Researcher: An arginine on a helix of the target, the phosphoserine phosphatase RsbX, sits against the CDR3 loop of a nanobody binder.

The target sequence is: MTDSTSNTQVNTAVFQKTKPGNRVCGDSYLIVETEDFFLCSVTDGLGSGEGARQSAEIAMNIIRAHKHEAIPMLLERCNRALVSERGVVLAIIKVCYKEQELIYGSIGNITCYISADNEDIFRPIPTKGYLSGRKFQYRLEYVPFEKGISFVLHSDGMTVSSEDQRSLLYMQSAEEYKNKLAEKAENENDDVTLMVGSLG

The starting nanobody is: QLQLVESGGGLVQAGGSMRLSCAASGTISRFLVGWHRQAPGKQRELVARIAGGYIEYDDSVKGRFTISRDNTKNTVYLQMNSLKVEDTAVYYCAAIGPVVVVSDSDADYWGQGTQVTVSS

The predicted pose of the binder on its target:
Amino acid sequence: MTDSTSNTQVNTAVFQKTKPGNRVCGDSYLIVETEDFFLCSVTDGLGSGEGARQSAEIAMNIIRAHKHEAIPMLLERCNRALVSERGVVLAIIKVCYKEQELIYGSIGNITCYISADNEDIFRPIPTKGYLSGRKFQYRLEYVPFEKGISFVLHSDGMTVSSEDQRSLLYMQSAEEYKNKLAEKAENENDDVTLMVGSLG
Amino acid sequence: QLQLVESGGGLVQAGGSMRLSCAASGTISRFLVGWHRQAPGKQRELVARIAGGYIEYDDSVKGRFTISRDNTKNTVYLQMNSLKVEDTAVYYCAAIGPVVVVSDSDADYWGQGTQVTVSS
Repeated sequence: MTDSTSNTQVNTAVFQKTKPGNRVCGDSYLIVETEDFFLCSVTDGLGSGEGARQSAEIAMNIIRAHKHEAIPMLLERCNRALVSERGVVLAIIKVCYKEQELIYGSIGNITCYISADNEDIFRPIPTKGYLSGRKFQYRLEYVPFEKGISFVLHSDGMTVSSEDQRSLLYMQSAEEYKNKLAEKAENENDDVTLMVGSLG
Repeated sequence: QLQLVESGGGLVQAGGSMRLSCAASGTISRFLVGWHRQAPGKQRELVARIAGGYIEYDDSVKGRFTISRDNTKNTVYLQMNSLKVEDTAVYYCAAIGPVVVVSDSDADYWGQGTQVTVSS
């Protein structure tokens, strides 16, 4: 079955900004689109500059290479790959189309908020820590949906007020919502990565 | 555009050894780089890949093949020992990253391939 409206796949919008004065962004992101699932991640490398970016990119490459595996296994593989690197914090979202379920996994302070079926906002509680080859703890959440789901991931280089988070419920498109938030984040003095996704 | 060029293939007796090289046109330190192979009539399959401290091998080659890299030469190597007739294939160098939006594909960059033939 071919659906020309894109209502059966997640639509995404991304805003990314490098910290003023730095040549490279220490954040990274990944979007993977398949027939069976959508996967995305926002990753923040520890520290700043090129060493932080290298850590973030290694993590994203590992997640991409093993995209069919469960989120806990992805985190474990990233952890092993980062033994000699600065390390990262990250969040992963997988939206499984047949199961109609969003799976969220994270470690550290990437912000996430989610609305299933245009109902209230769910805000997964972040864990402390980072991936660098040592023991770690992570957050894993399952969010079922029937009609649709929307979500936001952003790095700690920006903050979003409770009022603006609630406005996700009235979102017309991922791009429009991303643009509203990005205007408020444009002058932040830090690396910023913002990802907005919606299905339905 | 990263370019990948394989070398080192050829004919070798079963039980022998061979080293493949993959020279990259640019810096590979942030890439997941590795080797795939395609035997006649078969699908292309992963052999080995490397990034940072991470190394991955297909079960069929563990203990016999070793992947390594030299970042100063932008080159990835595959040392193949105890070769078997079943290792006969075209070997391709491949690289993932840093590309942030991808489809369901195995790699972003591919070499042209080098033939490895293991005779009994």

Numbering is sequential along each chain. What surrounds that arginine?

Modeller: The target's R64 meets binder residues I96, V102, S105 and D108. All structures and outcomes here are computed, not measured.

Researcher: Binder A107, in CDR3, only grazes target R64. What does A107Y do?

Modeller: The modelled interaction is essentially unchanged, so the starting design remains the running best. Tyrosine also just brushes R64, while a few contacts elsewhere disappear, including a hydrogen bond from binder S105 to that arginine.

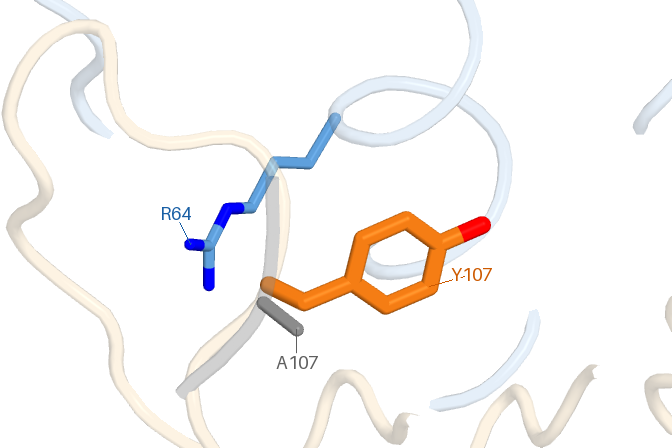
A107Y beside target R64, with the old side chain gray, the new one orange and target residues blue. Here and below, any dashes link polar atoms that lie close in one sampled model; only those that persist from model to model count as bonds in the text.

Researcher: And F31I in CDR1? The phenylalanine hardly touches target N61.

Modeller: That is a large predicted loss, with no reliable pose. So slight a contact doesn't explain it; the ring may support the binder's own loops.

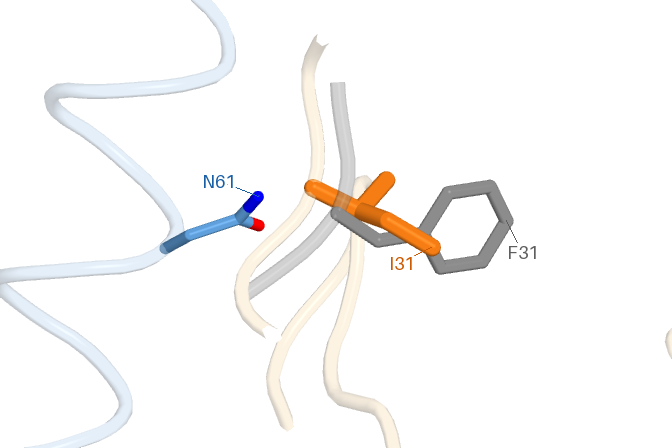
F31I laid onto the earlier design's pose, with target N61.

Researcher: Y54 in CDR2 packs against target I62 and A81 and hydrogen-bonds to H66 and R77. How does Y54N fare?

Modeller: It is inferior by the score, and its placement is uncertain. Asparagine is probably too short and polar to replace a ring lying across these helices.

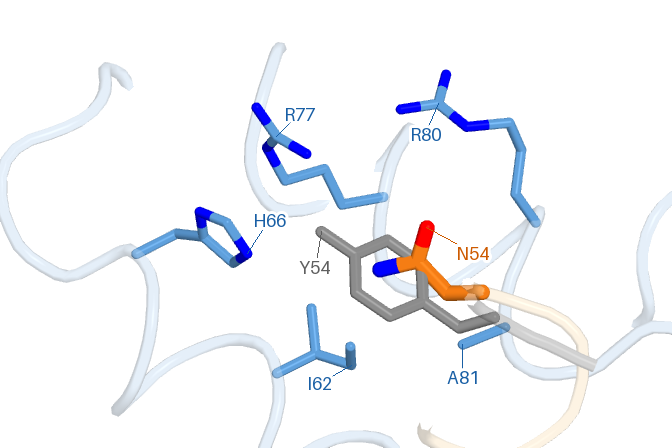
Y54N with target I62, H66, R77, R80 and A81.

Researcher: What about D104Y? This CDR3 aspartate rests against target T34 and K67, forming a salt bridge with the lysine.

Modeller: The modelled interaction gets weaker, and no dependable pose emerges. Removing the negative charge beside K67 is a likely cause.

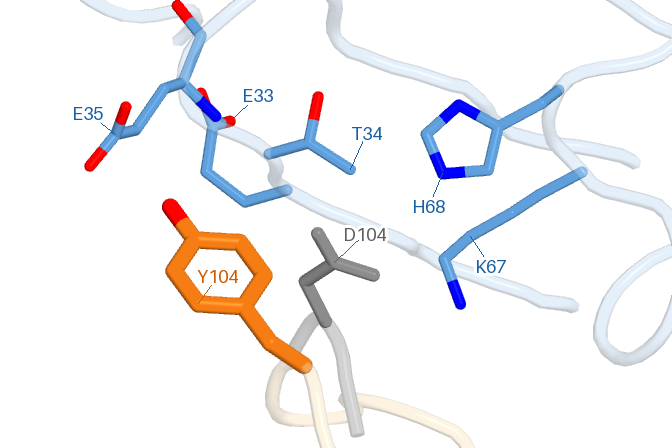
D104Y with target E33, T34, E35, K67 and H68.

Researcher: G97 in CDR3 just brushes target N61. What happens with G97E?

Modeller: The variant is far inferior by the score and cannot be placed with confidence. Glutamate may lack room, or the loop may need glycine's backbone freedom.

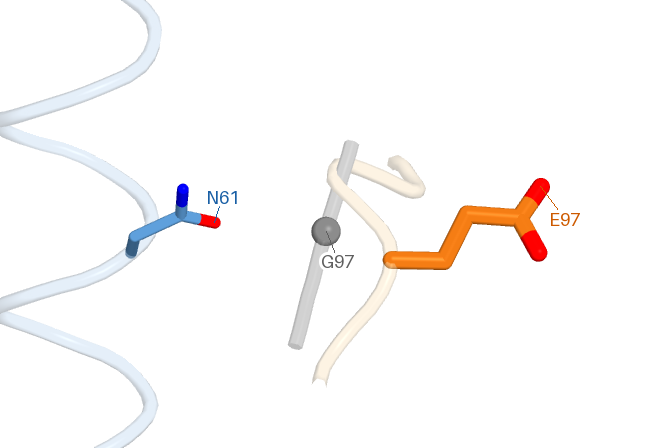
G97E beside target N61.

Researcher: Binder D108 forms a salt bridge with target R64. What does D108N give?

Modeller: A large predicted loss, leaving the pose unresolved. Asparagine is about the same size but neutral, which suggests that the charge pairing matters.

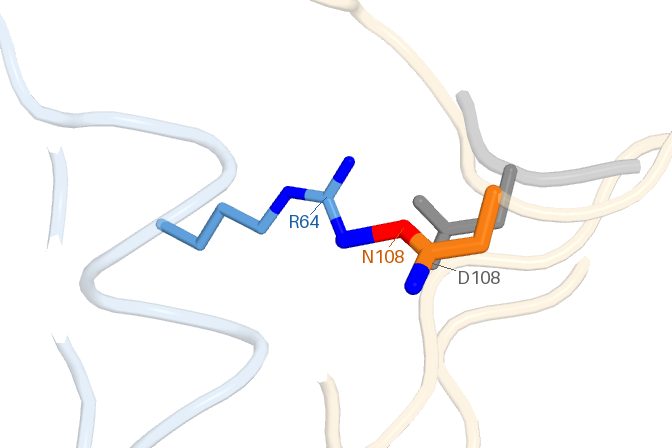
D108N beside target R64.

Researcher: Binder I96 lies against the target helix at N61, R64 and A65. And I96W?

Modeller: The modelled interaction gets much weaker, without a trustworthy pose. Tryptophan is probably too bulky to let CDR3 settle against the helix.

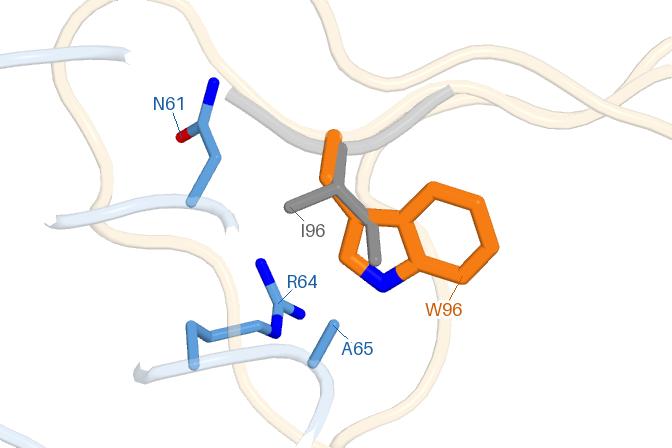
I96W laid onto the earlier design's pose, with target N61, R64 and A65.

Researcher: R49 in CDR2 makes only glancing contact with target A65 and H66. How does R49F fare?

Modeller: It is far superior by the score and becomes the running best. F49 packs against target I62, a hydrophobic side chain that presumably suits a ring better than a charge. Elsewhere, binder Y54 gains packing with target R80, binder E56 a salt bridge with target R77, and binder D104 a backbone hydrogen bond with target E33. Binder P98 and D104 stop packing against target E57 and K67, respectively.

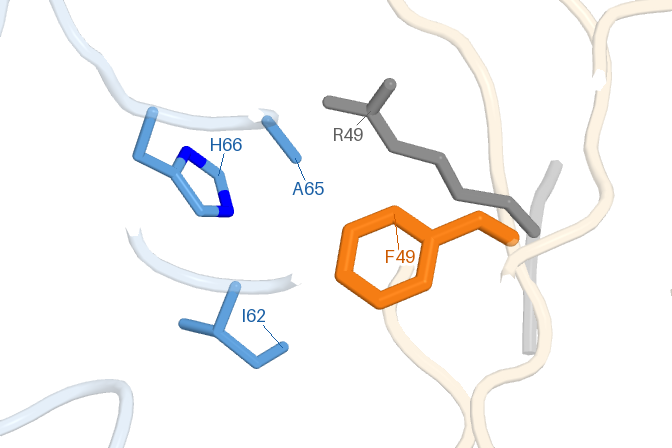
R49F with target I62, A65 and H66.

Researcher: With R49F carried forward, what about I96V, at the isoleucine facing target N61, R64 and A65?

Modeller: The predicted loss is large, and the pose is uncertain. Valine is only one carbon smaller. With tryptophan also disfavored, this position seems to need a close fit.

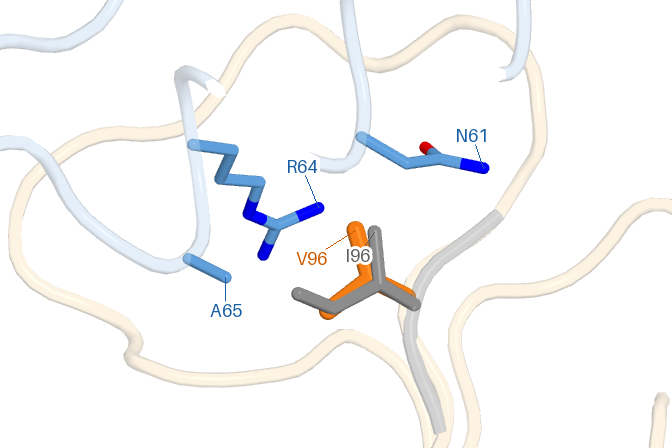
I96V with target N61, R64 and A65.

Researcher: In the running best, V102 of CDR3 lightly touches target I31 and E33. What does V102G do?

Modeller: It makes the modelled interaction much weaker. Glycine forms a backbone hydrogen bond with target I31, but binder I96 loses its packing against target N61 and A65, and binder S105 its backbone hydrogen bond to target R64. Valine may hold the loop in position.

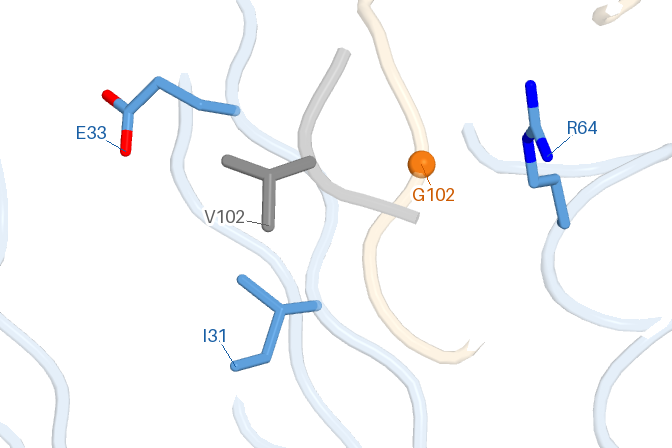
V102G with target I31, E33 and R64.

Researcher: Its neighbor V101 grazes target I31. What comes of V101W?

Modeller: A large predicted loss. Despite its size, tryptophan only skims target Y29 and I31, so it seems to add bulk without useful packing.

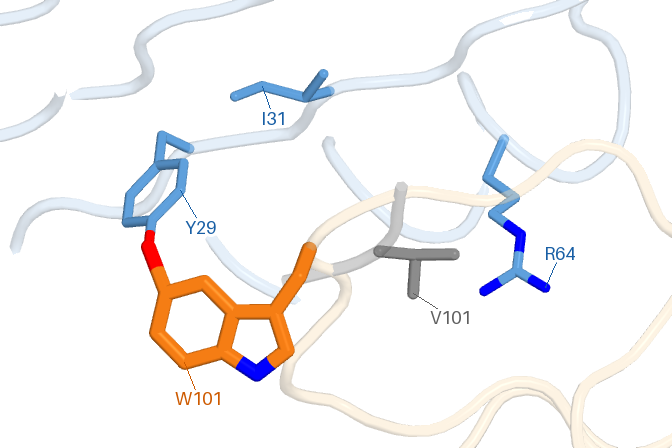
V101W with target Y29, I31 and R64.

Researcher: And V101S, at that same light contact with target I31?

Modeller: It is far inferior to the running best by the score. Serine still grazes I31. Binder F49 and P98 gain packing against target H66 and E57, respectively, while binder D104 loses its backbone bond to target E33. The contacts explain neither V101 variant well; perhaps valine's preference for an extended backbone matters.

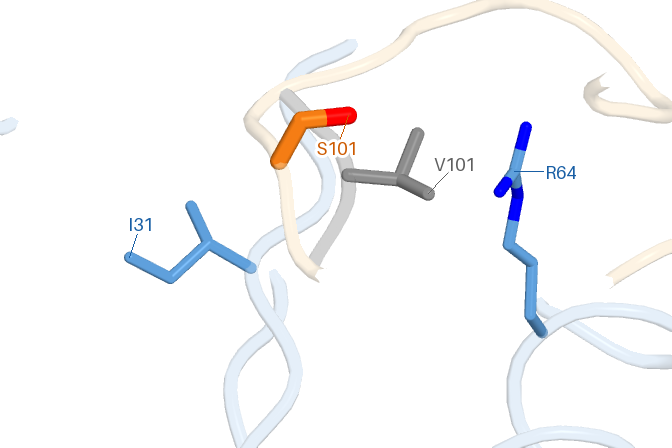
V101S with target I31 and R64.

Researcher: E56 in CDR2 hydrogen-bonds to target H66 and forms a salt bridge with R77. What about E56R?

Modeller: The modelled interaction becomes far weaker, and no convincing pose remains. Reversing the charge probably turns attraction to R77 into repulsion.

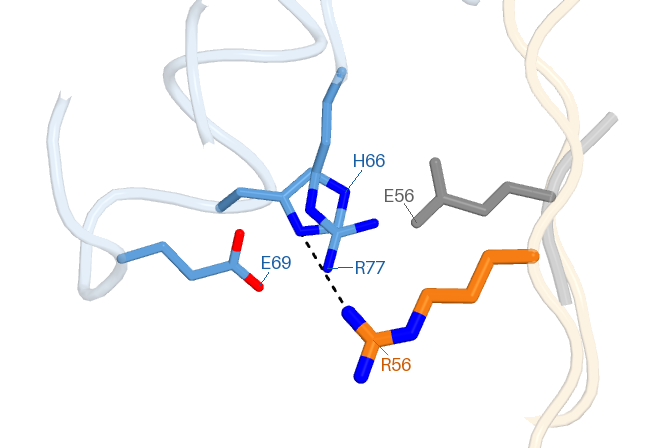
E56R with target H66, E69 and R77.

Researcher: How does V102I fare, where the binder's valine brushes target I31 and E33?

Modeller: It brings a large predicted loss, with no reliable placement. Those faint contacts offer little explanation, but taken with glycine, the result suggests that valine's particular size suits this spot.

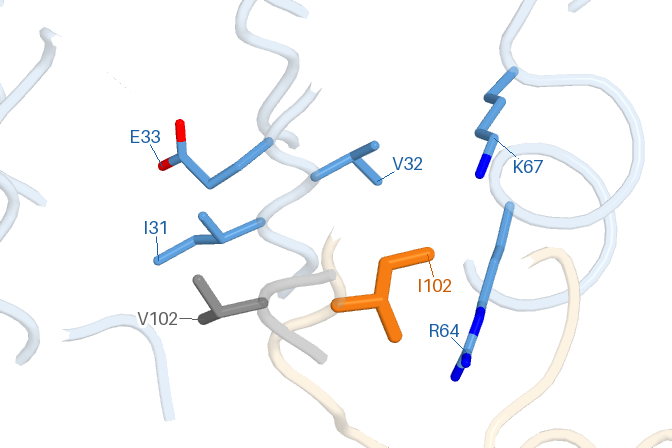
V102I with target I31, V32, E33, R64 and K67.

Researcher: V100 in CDR3 packs against Y29 on a target strand. What does V100G do?

Modeller: The modelled interaction gets stronger, making this the running best. G100 forms backbone-to-backbone hydrogen bonds with target Y29 and I31, and binder V102 gains packing against target L30. Glycine may let the loop lie closer along the strand. Binder D104 trades its backbone bond with target E33 for one with K67, while binder S105 loses a hydrogen bond to target R64 and a backbone bond to K67.

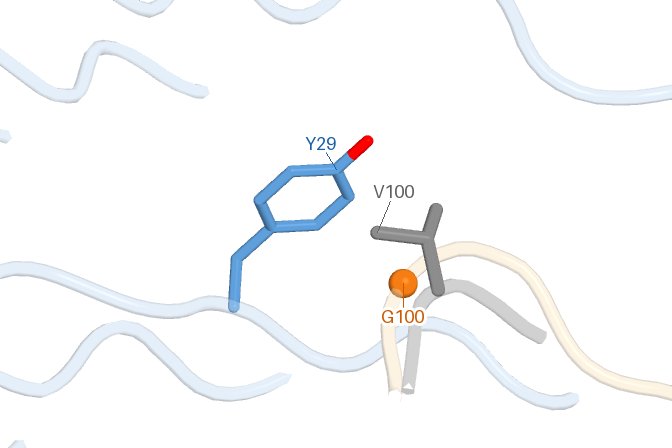
V100G beside target Y29.

Researcher: In R49F+V100G, R30 of CDR1 forms a salt bridge with target E57 and lies against target R53 despite their like charges. What about R30K?

Modeller: That variant is far inferior by the score. Lysine packs against E57 and makes a backbone hydrogen bond to target N61, and binder S103 gains one to target R64. The salt bridge and R53 packing are gone, so positive charge alone seems insufficient.

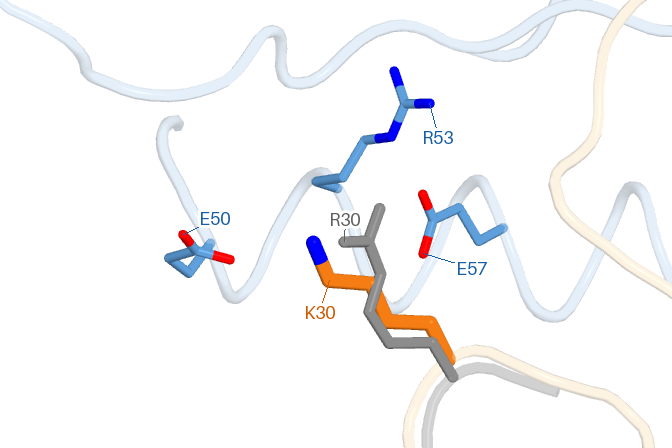
R30K with target E50, R53 and E57.

Researcher: And R30F, replacing the same arginine beside target R53 and E57?

Modeller: It is a predicted loss against the running best, though smaller than lysine's. Phenylalanine packs against target R53, Q54 and E57, with a backbone hydrogen bond to N61. Binder I96 loses its packing with target A65, and binder S105 its backbone bond to target R64. A flat ring may mimic arginine's packing, but it cannot supply the salt bridge.

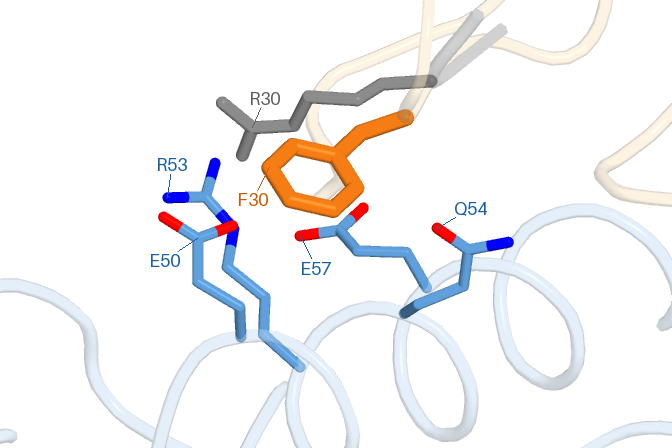
R30F with target E50, R53, Q54 and E57.

Researcher: Which design is best overall?

Modeller: R49F+V100G, which is far superior to the start by the score and has a confidently predicted interface.

Its sequence is: QLQLVESGGGLVQAGGSMRLSCAASGTISRFLVGWHRQAPGKQRELVAFIAGGYIEYDDSVKGRFTISRDNTKNTVYLQMNSLKVEDTAVYYCAAIGPVGVVSDSDADYWGQGTQVTVSS

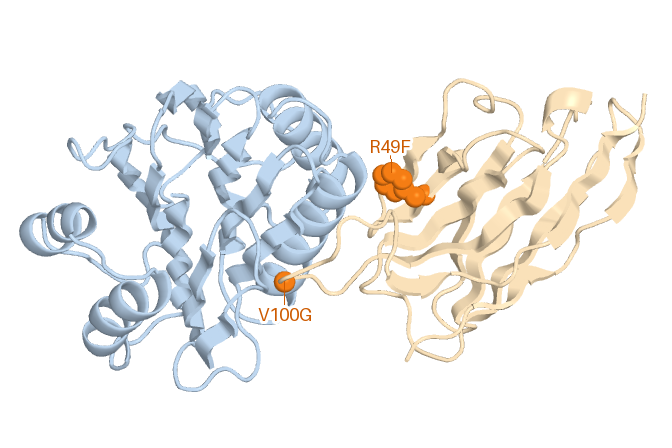
The whole final complex, with the target pale blue, the binder pale orange and the edits R49F+V100G as orange spheres.

Researcher: What does this target want from a binder?

Modeller: Against the target's helices, the predictions favor aromatic binder residues F49 and Y54 around target I62, and isoleucine at binder position 96 against target R64 and A65. Along the target strand, they favor glycine at binder position 100 for backbone pairing, followed by valines at 101 and 102.

They also favor matched charges: binder E56, D104 and D108 facing target R77, K67 and R64, respectively, and binder R30 facing target E57. They argue against removing or reversing those charges, swapping R30 for lysine, resizing binder I96, V101 or V102, and assuming that binder F31 and G97 are free to change because they touch so little.